# Nanobody replacements against a nucleotidyltransferase domain protein

The target is a nucleotidyltransferase domain-containing protein from an Omnitrophica bacterium.

Target sequence: MLKTEAPIGQIVNEVADFLSKYIKVNKLILFGSYGSGNPSKESDFDIAVISEDLEKMTILERMKLFSKAAILVDSRVELKGFGRSEFLKPEKASLLKMIKEEGKVVYSD

Starting nanobody, numbered sequentially: QVQLVESGGGLVQVGGSLRLSCVVSGSDFSLYSVGWYRQAPGKRREMVADIYRGGGTLYAGSVKGRFTISRDNAKKTSYLQMNNVKPEDTGVYYCRLNFNRPYWGQGTQVTVSS

The two are predicted to dock like this:
């Protein structure tokens, strides 16, 4: 048994707290390895970040913010950003549509 | 019960130094980030510094280069070293632990005099 790991709920709280210093976080949604049963992915926390403020950011700005979150909070965190408008109307057969339908909402403003 | 106790506040001259301590009990301290916040009269409580589980740090722009946050997991204690203090650093300093929700200490007063 591993005895040194923070609970996923605590990691989510810290991610939300860090991101909220820079952007309005509308939702955080846990997805990915949770549903796949892939052992190599079970070490990662795939989290979708839904934020109206991401619509105003370049891809590079998003990458810098999300990389800083992972470095500071937990290196197993992998963040994927989506705007609020695209979350409301996700493209069919998209990753975002799967996240919306099958993901676990773990934070909502 | 999670408890946070700040100490080390007091009167300090402009340009001087002060070290604040926050002792945490009732939690597995090493698993969680610790933050220092401050509130001046009539102002909102603002972030000063955070230190994360792995030791990474984040500072408000107004204190970067002057303040240093650190932690000692064995003593369940966070420190805020305040150097080259300015009048705008005056306020009540709070320690924060983000466990299952934010927990706050009672605060310690820092007053910078000329």
């Amino acid at each position: 048994m591993l005895k040194t790991e923070a609970p996923i709920g605590q990691i989510v709280n810290e991610v939300a707290d860090f991101l909220s210093k820079y952007i309005k976080v509308n939702k955080l949604i846990l997805f990915g390895s949770y549903g796949s049963g892939n052992p190599s992915k079970e070490s990662d926390f795939d989290i979708a970040v839904i934020s109206e403020d991401l619509e105003k950011m370049t891809i590079l700005e998003r990458m810098k913010l999300f990389s800083k979150a992972a470095i500071l909070v937990d290196s197993r965190v992998e963040l994927k950003g989506f705007g609020r408008s695209e979350f409301l109307k996700p493209e069919k057969a998209s990753l975002l549509k799967m996240i919306k339908e099958e993901g676990k909402v773990v934070y909502s403003d | 019960q999670v408890q946070l106790v700040e100490s080390g506040g007091g009167l300090v001259q402009v340009g001087g130094s002060l070290r604040l301590s926050c002792v945490v009990s009732g939690s597995d301290f090493s698993l969680y980030s610790v933050g220092w916040y401050r509130q001046a009269p009539g102002k909102r409580r603002e972030m000063v510094a955070d230190i994360y589980r792995g030791g990474g740090t984040l500072y408000a722009g107004s204190v970067k280069g002057r303040f240093t946050i650190s932690r000692d997991n064995a003593k369940k204690t966070s420190y805020l070293q305040m150097n080259n203090v300015k009048p705008e650093d005056t306020g009540v300093y709070y320690c924060r632990l983000n466990f299952n929700r934010p927990y706050w200490g009672q605060g310690t007063q820092v007053t910078v005099s000329s």

Every structure and outcome here is a computed prediction, and no binding has been measured.

## 1. Arg53Gln

The nanobody's Arg53, in CDR2, rests against the target's Ala6. With glutamine there, computed binding drops sharply, and the model cannot place the nanobody reliably. That one contact hardly explains so large an effect, and the starting sequence remains the working design.

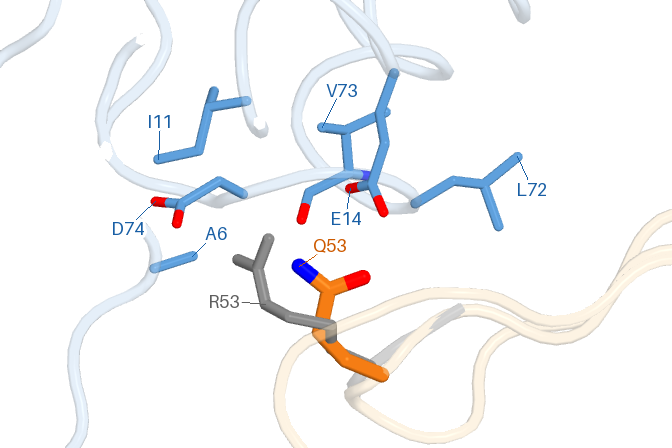
Arg53Gln overlaid on the earlier pose, with the old side chain gray, the new one orange, and target residues including Ala6 and Glu14 blue. These views use one predicted model apiece and draw its polar contacts as dashes; the text follows the consensus of the predictions, so the two can differ.

## 2. Asn98Leu

In CDR3, Asn98 only grazes the target's Gln10, Asn13, Glu14 and Asp17. The modelled interface improves, making this the working design. Leucine settles against Glu14 and Asp17, probably covering the carbon portions of these acidic side chains better than the polar asparagine can.

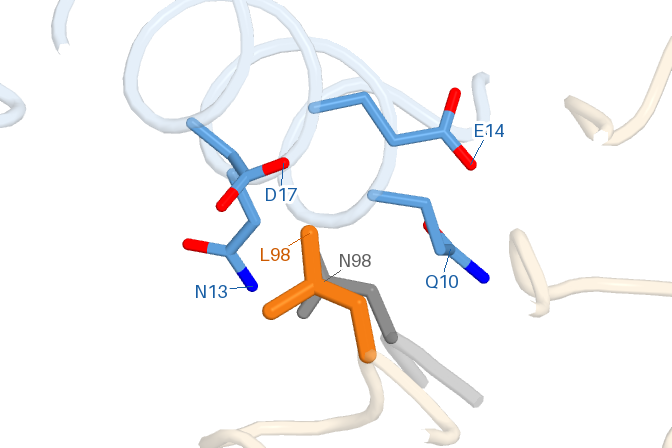
Asn98Leu with the target's Gln10, Asn13, Glu14 and Asp17.

## 3. Gly56Asn/Asn100His

Gly56 in CDR2 brushes the target's Leu72, and Asn100 in CDR3 brushes its Asn13. The pair brings a predicted gain, and both are carried forward. Asn56 lies against Leu72 and hydrogen-bonds to the backbone of target Ile71, while His100 bonds to Asn13 through its own backbone. Either replacement could be responsible.

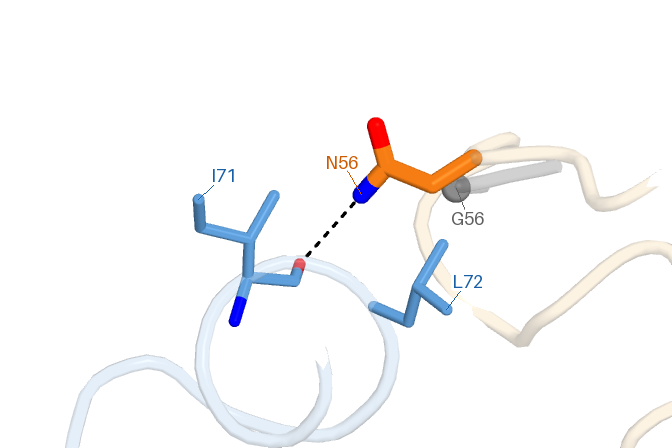
Gly56Asn with the target's Ile71 and Leu72.

## 4. Arg96His

Arg96 in CDR3 forms a salt bridge with the target's Asp17, close to the like-charged Lys21. The replacement causes a large predicted loss. Histidine, shorter and mostly neutral, finds no stable partner. The nanobody's Leu98 picks up target Asn13 as His100 loses it, but the missing salt bridge is the likelier cause.

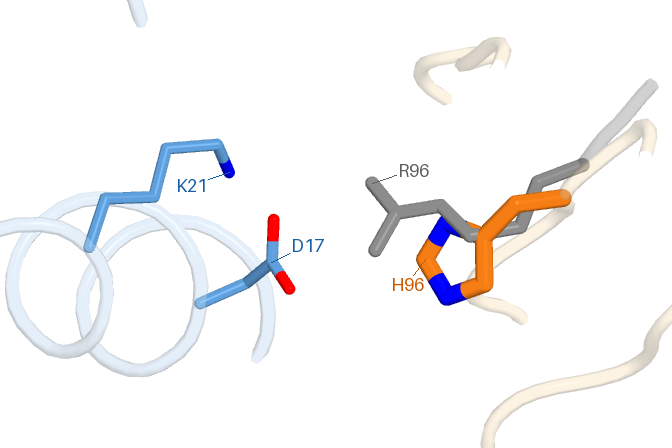
Arg96His with the target's Asp17 and Lys21.

## 5. Leu58Glu

Leu58 in CDR2 leans on the target's Phe18 and Lys21. The modelled interface deteriorates badly. Yet glutamate looks well connected, touching Phe18 and Leu72, forming salt bridges with Lys21 and Lys68, and hydrogen-bonding to Tyr22. These may not repay the cost of stripping water from a carboxylate beside hydrophobic residues. The nanobody's His100 also loses its hydrogen bond.

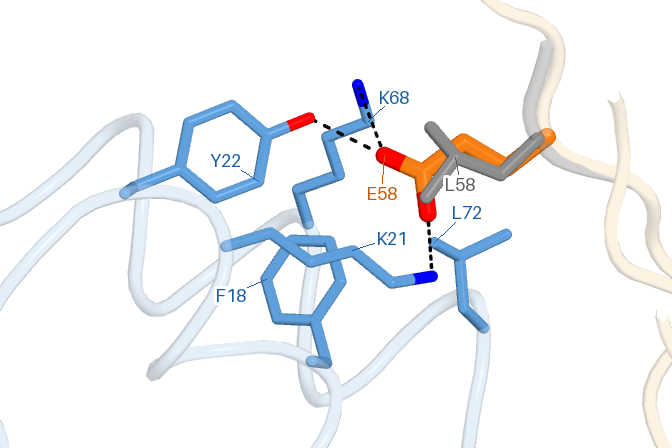
Leu58Glu with the target's Phe18, Lys21, Tyr22, Lys68 and Leu72.

## 6. Leu58Val

The same leucine, against the target's Phe18 and Lys21, becomes a smaller hydrophobic residue. Computed binding goes down. Valine touches Phe18 and Leu72 but no longer Lys21, suggesting that reach matters here as well as hydrophobicity.

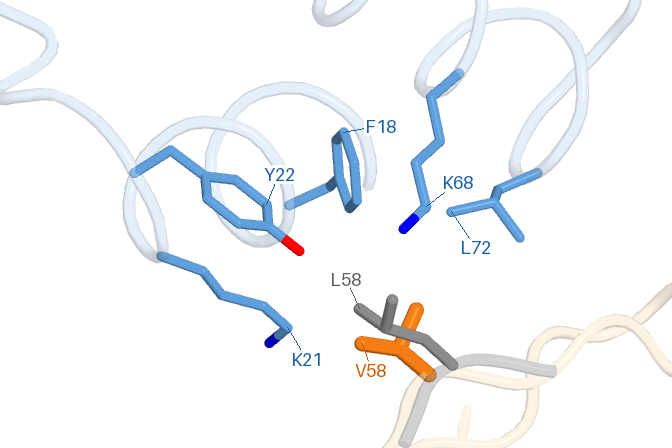
Leu58Val with target residues including Phe18, Lys21 and Leu72.

## 7. Arg53Ala

In the working design, Arg53 touches the target's Ala6, forms salt bridges with Glu14 and Asp74, and hydrogen-bonds to the Val73 backbone. Computed binding is essentially unchanged, and arginine stays. Ala53 bonds to Glu14 through its backbone and the nanobody's Asn56 gains a bond to the target's Leu72 backbone, while Ser33 and His100 lose theirs. This rearrangement may compensate, though why alanine is tolerated and glutamine is not remains unclear.

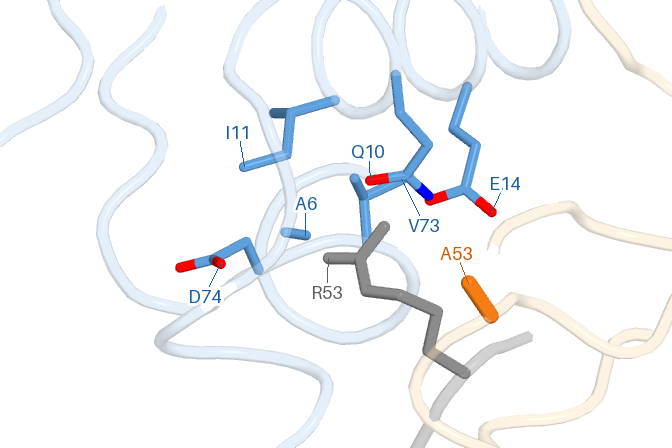
Arg53Ala with target residues including Ala6, Glu14, Val73 and Asp74.

## 8. Leu58Asp

Aspartate takes the place of the leucine lying against the target's Phe18 and Lys21. The result is a predicted loss, though smaller than with glutamate. Asp58 pairs with Lys68 and touches Leu72 but gives up both original partners. A salt bridge again seems a poor trade for leucine's fit.

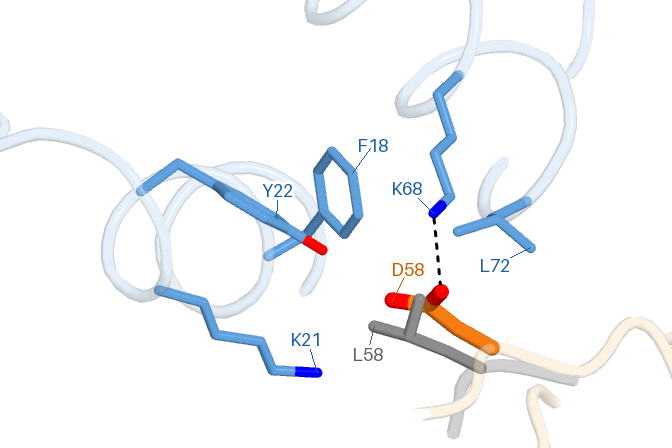
Leu58Asp with target residues including Phe18, Lys68 and Leu72.

## 9. Tyr52Phe/Arg101Ser

Tyr52 in CDR2 sits against the target's Leu72 and Val73, whereas Arg101 in CDR3 has no persistent contact. Computed binding falls steeply, with no dependable arrangement of the complex. Losing the tyrosine hydroxyl at the interface is a plausible cause, but Arg101 could be supporting its own loop.

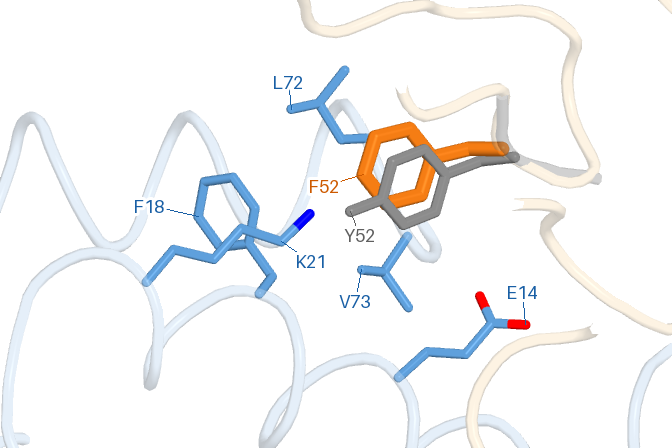
Tyr52Phe with target residues including Glu14, Leu72 and Val73.

## 10. Leu31Pro/Leu58Lys

Leu31 in CDR1 skims the target's Ala6, Gln10 and Glu14, while Leu58 contacts its Phe18 and Lys21. A large predicted loss follows, leaving the nanobody's placement uncertain. Proline could distort CDR1, and lysine would bring positive charge near the target's Lys21 and Lys68. The two effects cannot be separated.

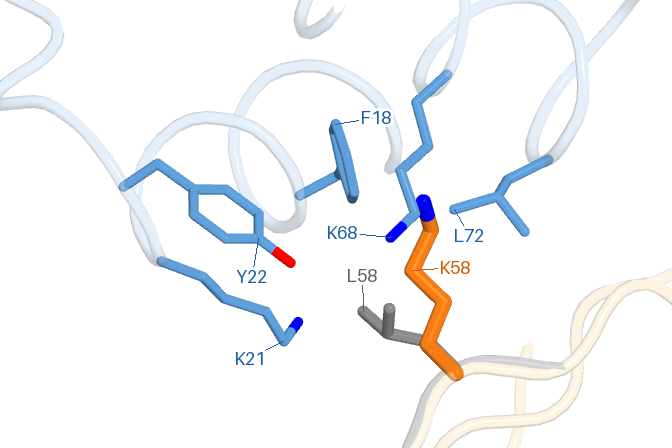
Leu58Lys overlaid on the earlier pose, with target residues including Phe18, Lys21 and Lys68.

## 11. Asn56Phe

The nanobody's Asn56 hydrogen-bonds to the target's Ile71 backbone and touches Leu72. With phenylalanine the modelled interface deteriorates severely, and no convincing complex emerges. The ring cannot make that bond. Since glycine also permits docking here, excess bulk is probably part of the problem.

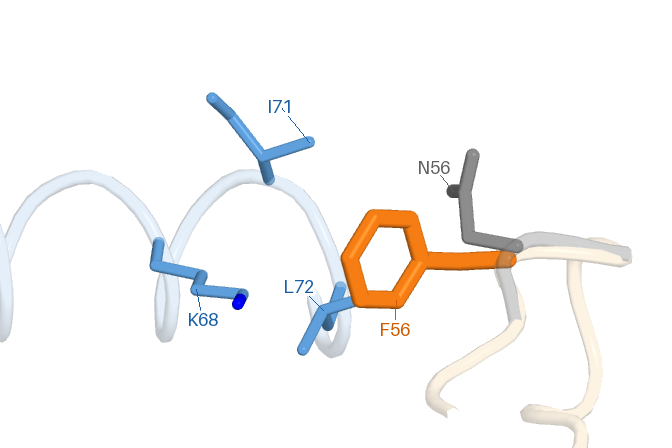
Asn56Phe overlaid on the earlier pose, with the target's Lys68, Ile71 and Leu72.

## 12. Tyr32Leu/Asn56Phe

Tyr32 in CDR1 lies against the target's Gln10, and Asn56 meets its Ile71 and Leu72. Computed binding goes far down, again without a trustworthy placement. Asn56Phe does this alone, so we learn little about Tyr32Leu beyond its failure to rescue the complex.

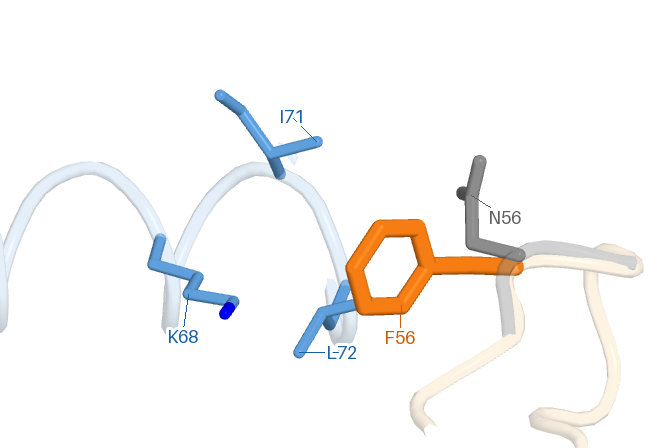
Asn56Phe overlaid on the earlier pose, beside the target's Lys68, Ile71 and Leu72.

## 13. Tyr32Ile/Tyr52Phe

Two nanobody tyrosines change: Tyr32, against the target's Gln10, and Tyr52, against its Leu72 and Val73. The predicted loss is large, and the model settles on no reliable pose. Suspicion falls on Tyr52Phe, shared with design 9, though removing the ring at 32 could also hurt.

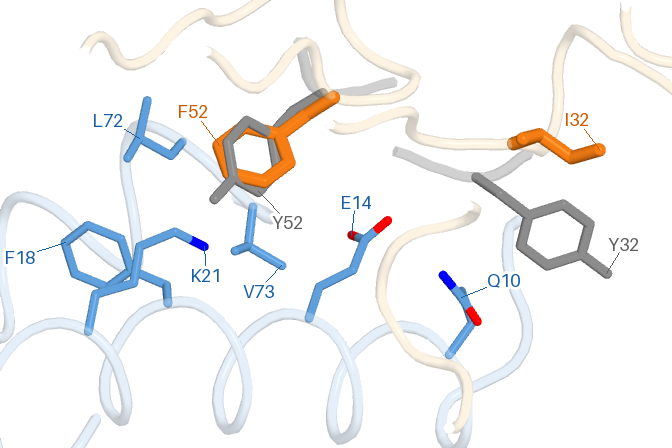
Tyr32Ile/Tyr52Phe overlaid on the earlier pose, with target residues including Gln10, Leu72 and Val73.

## 14. Ser33Ile

Ser33 in CDR1 hydrogen-bonds through its backbone to the target's Glu14. Computed binding goes up, and this becomes the working design. Isoleucine now presses against Glu14, plausibly covering its carbon stem as Leu98 does. The predicted gain comes despite nanobody residues Arg53, Asn56 and His100 losing their respective contacts with target Asp74, Leu72 and Asn13.

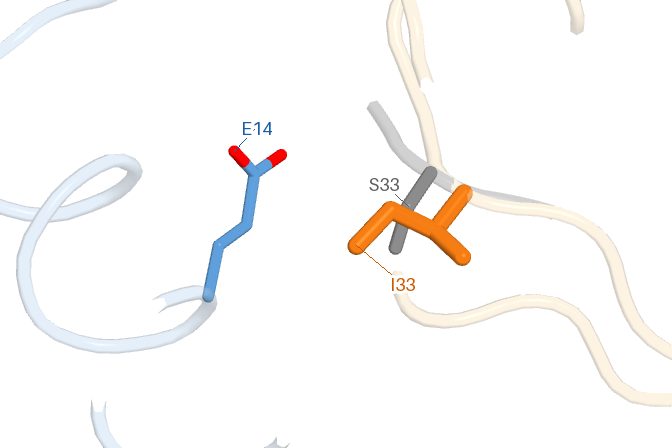
Ser33Ile with the target's Glu14.

## 15. Arg53Tyr

The nanobody's Arg53 now pairs with the target's Glu14 and hydrogen-bonds to its Val73 backbone. Tyrosine produces a heavy predicted loss, with the binding geometry unresolved. Lost charge alone is an unlikely explanation, given the earlier tolerance of alanine. The ring may fit poorly, although that would not explain glutamine.

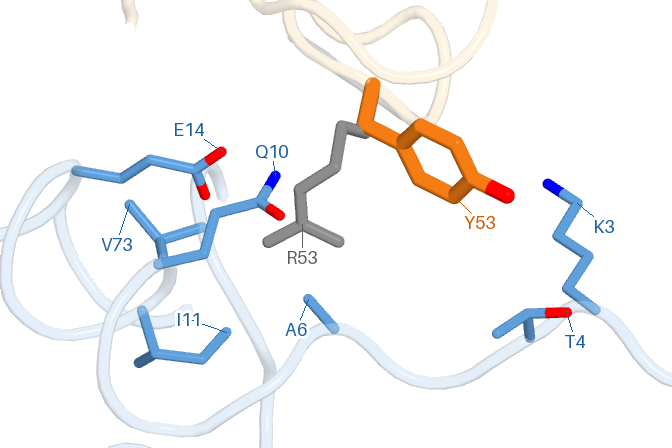
Arg53Tyr overlaid on the earlier pose, with target residues including Ala6, Glu14 and Val73.

## 16. Leu58Phe

At this stage the nanobody's Leu58 touches the target's Phe18, Lys21 and Leu72. The modelled interface deteriorates. Phenylalanine keeps those partners and adds Tyr22 and Lys68, so the contacts do not explain the result. Perhaps the ring crowds a site that leucine already fills.

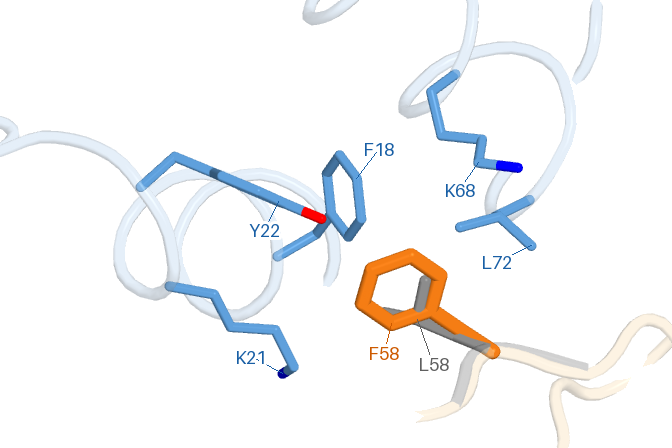
Leu58Phe with the target's Phe18, Lys21, Tyr22, Lys68 and Leu72.

## 17. Tyr52Phe/Arg96Tyr

Tyr52 covers the target's Leu72 and Val73, and Arg96 pairs with its Asp17. Computed binding plunges, and no credible pose remains. Tyrosine cannot make the salt bridge, which could suffice as an explanation, but Tyr52Phe has also accompanied a large predicted loss every time it appears.

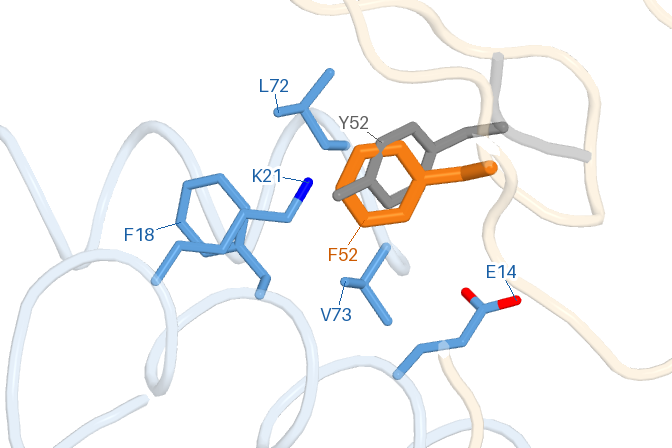
Tyr52Phe with target residues including Phe18, Leu72 and Val73.

## 18. Tyr32Val/Arg96Asp

The nanobody's Tyr32 contacts the target's Gln10, while Arg96 bridges to Asp17 near Lys21. Here the modelled interface deteriorates drastically, and docking becomes uncertain. Aspartate at 96 would probably repel Asp17, whatever attraction Lys21 offers. The contribution of the smaller residue at 32 is unknown.

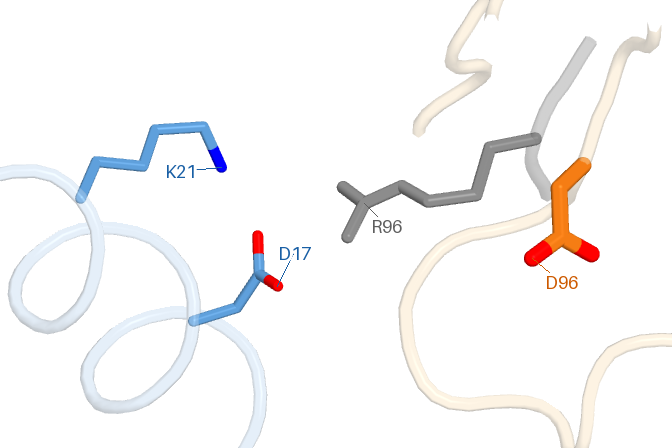
Arg96Asp with the target's Asp17 and Lys21.

## 19. Leu31Asn

The nanobody's Leu31 now hydrogen-bonds through its backbone to the target's Gln10. There is no appreciable predicted gain or loss, and leucine is retained. Asparagine makes the same bond, as one might expect of a contact that does not use the side chain.

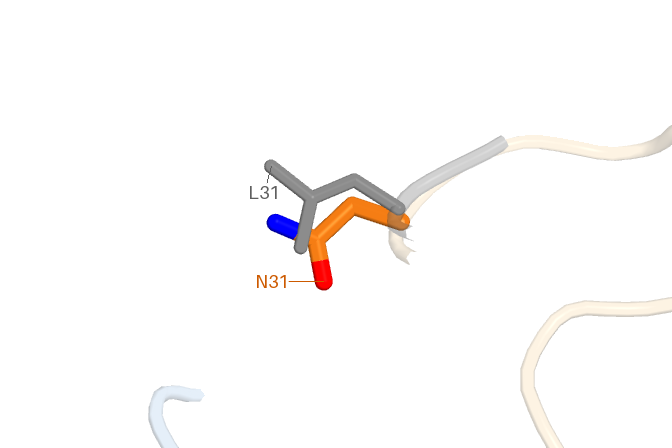
Leu31Asn, with no target residue near enough to be drawn.

## What the predictions favor

The best overall is design 14, carrying Ser33Ile/Gly56Asn/Asn98Leu/Asn100His. Its interface is confidently modelled, and its computed binding is far above that of the start.

Final sequence: QVQLVESGGGLVQVGGSLRLSCVVSGSDFSLYIVGWYRQAPGKRREMVADIYRGGNTLYAGSVKGRFTISRDNAKKTSYLQMNNVKPEDTGVYYCRLLFHRPYWGQGTQVTVSS

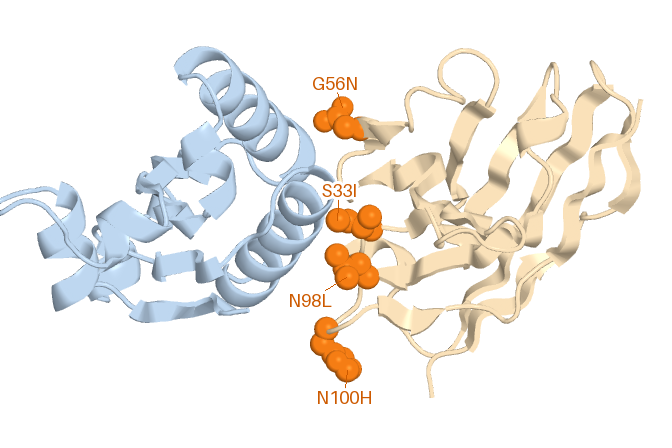
The final complex, with the target pale blue, the nanobody pale orange, and side chains that differ from the start as orange spheres.

Along the target's helix from Gln10 to Lys21, the predictions favor aliphatic side chains against the acidic residues: nanobody Ile33 on Glu14, and Leu98 on Glu14 and Asp17. They also favor keeping Arg96 paired with target Asp17. The nanobody's Met47 and Asp50 meet target Lys21, and its Phe99 backbone bonds to Asn13, but these positions are untested.

On the patch around target Phe18 and Leu72, leucine is the preferred residue at nanobody position 58. Smaller, larger and acidic alternatives all lower computed binding, even when they add contacts. Position 56 suits asparagine, which reaches the target's Ile71 backbone, although its benefit is never separated from that of His100. Tyr52, over target Leu72 and Val73, and Tyr32, against Gln10, are safest kept, with the caveat that neither is replaced alone.

Position 31 accepts leucine or asparagine, and position 53 arginine or, in an earlier background, alanine. The predictions argue against glutamine or tyrosine at 53, a bulky ring at 56, and giving up the positive charge at 96.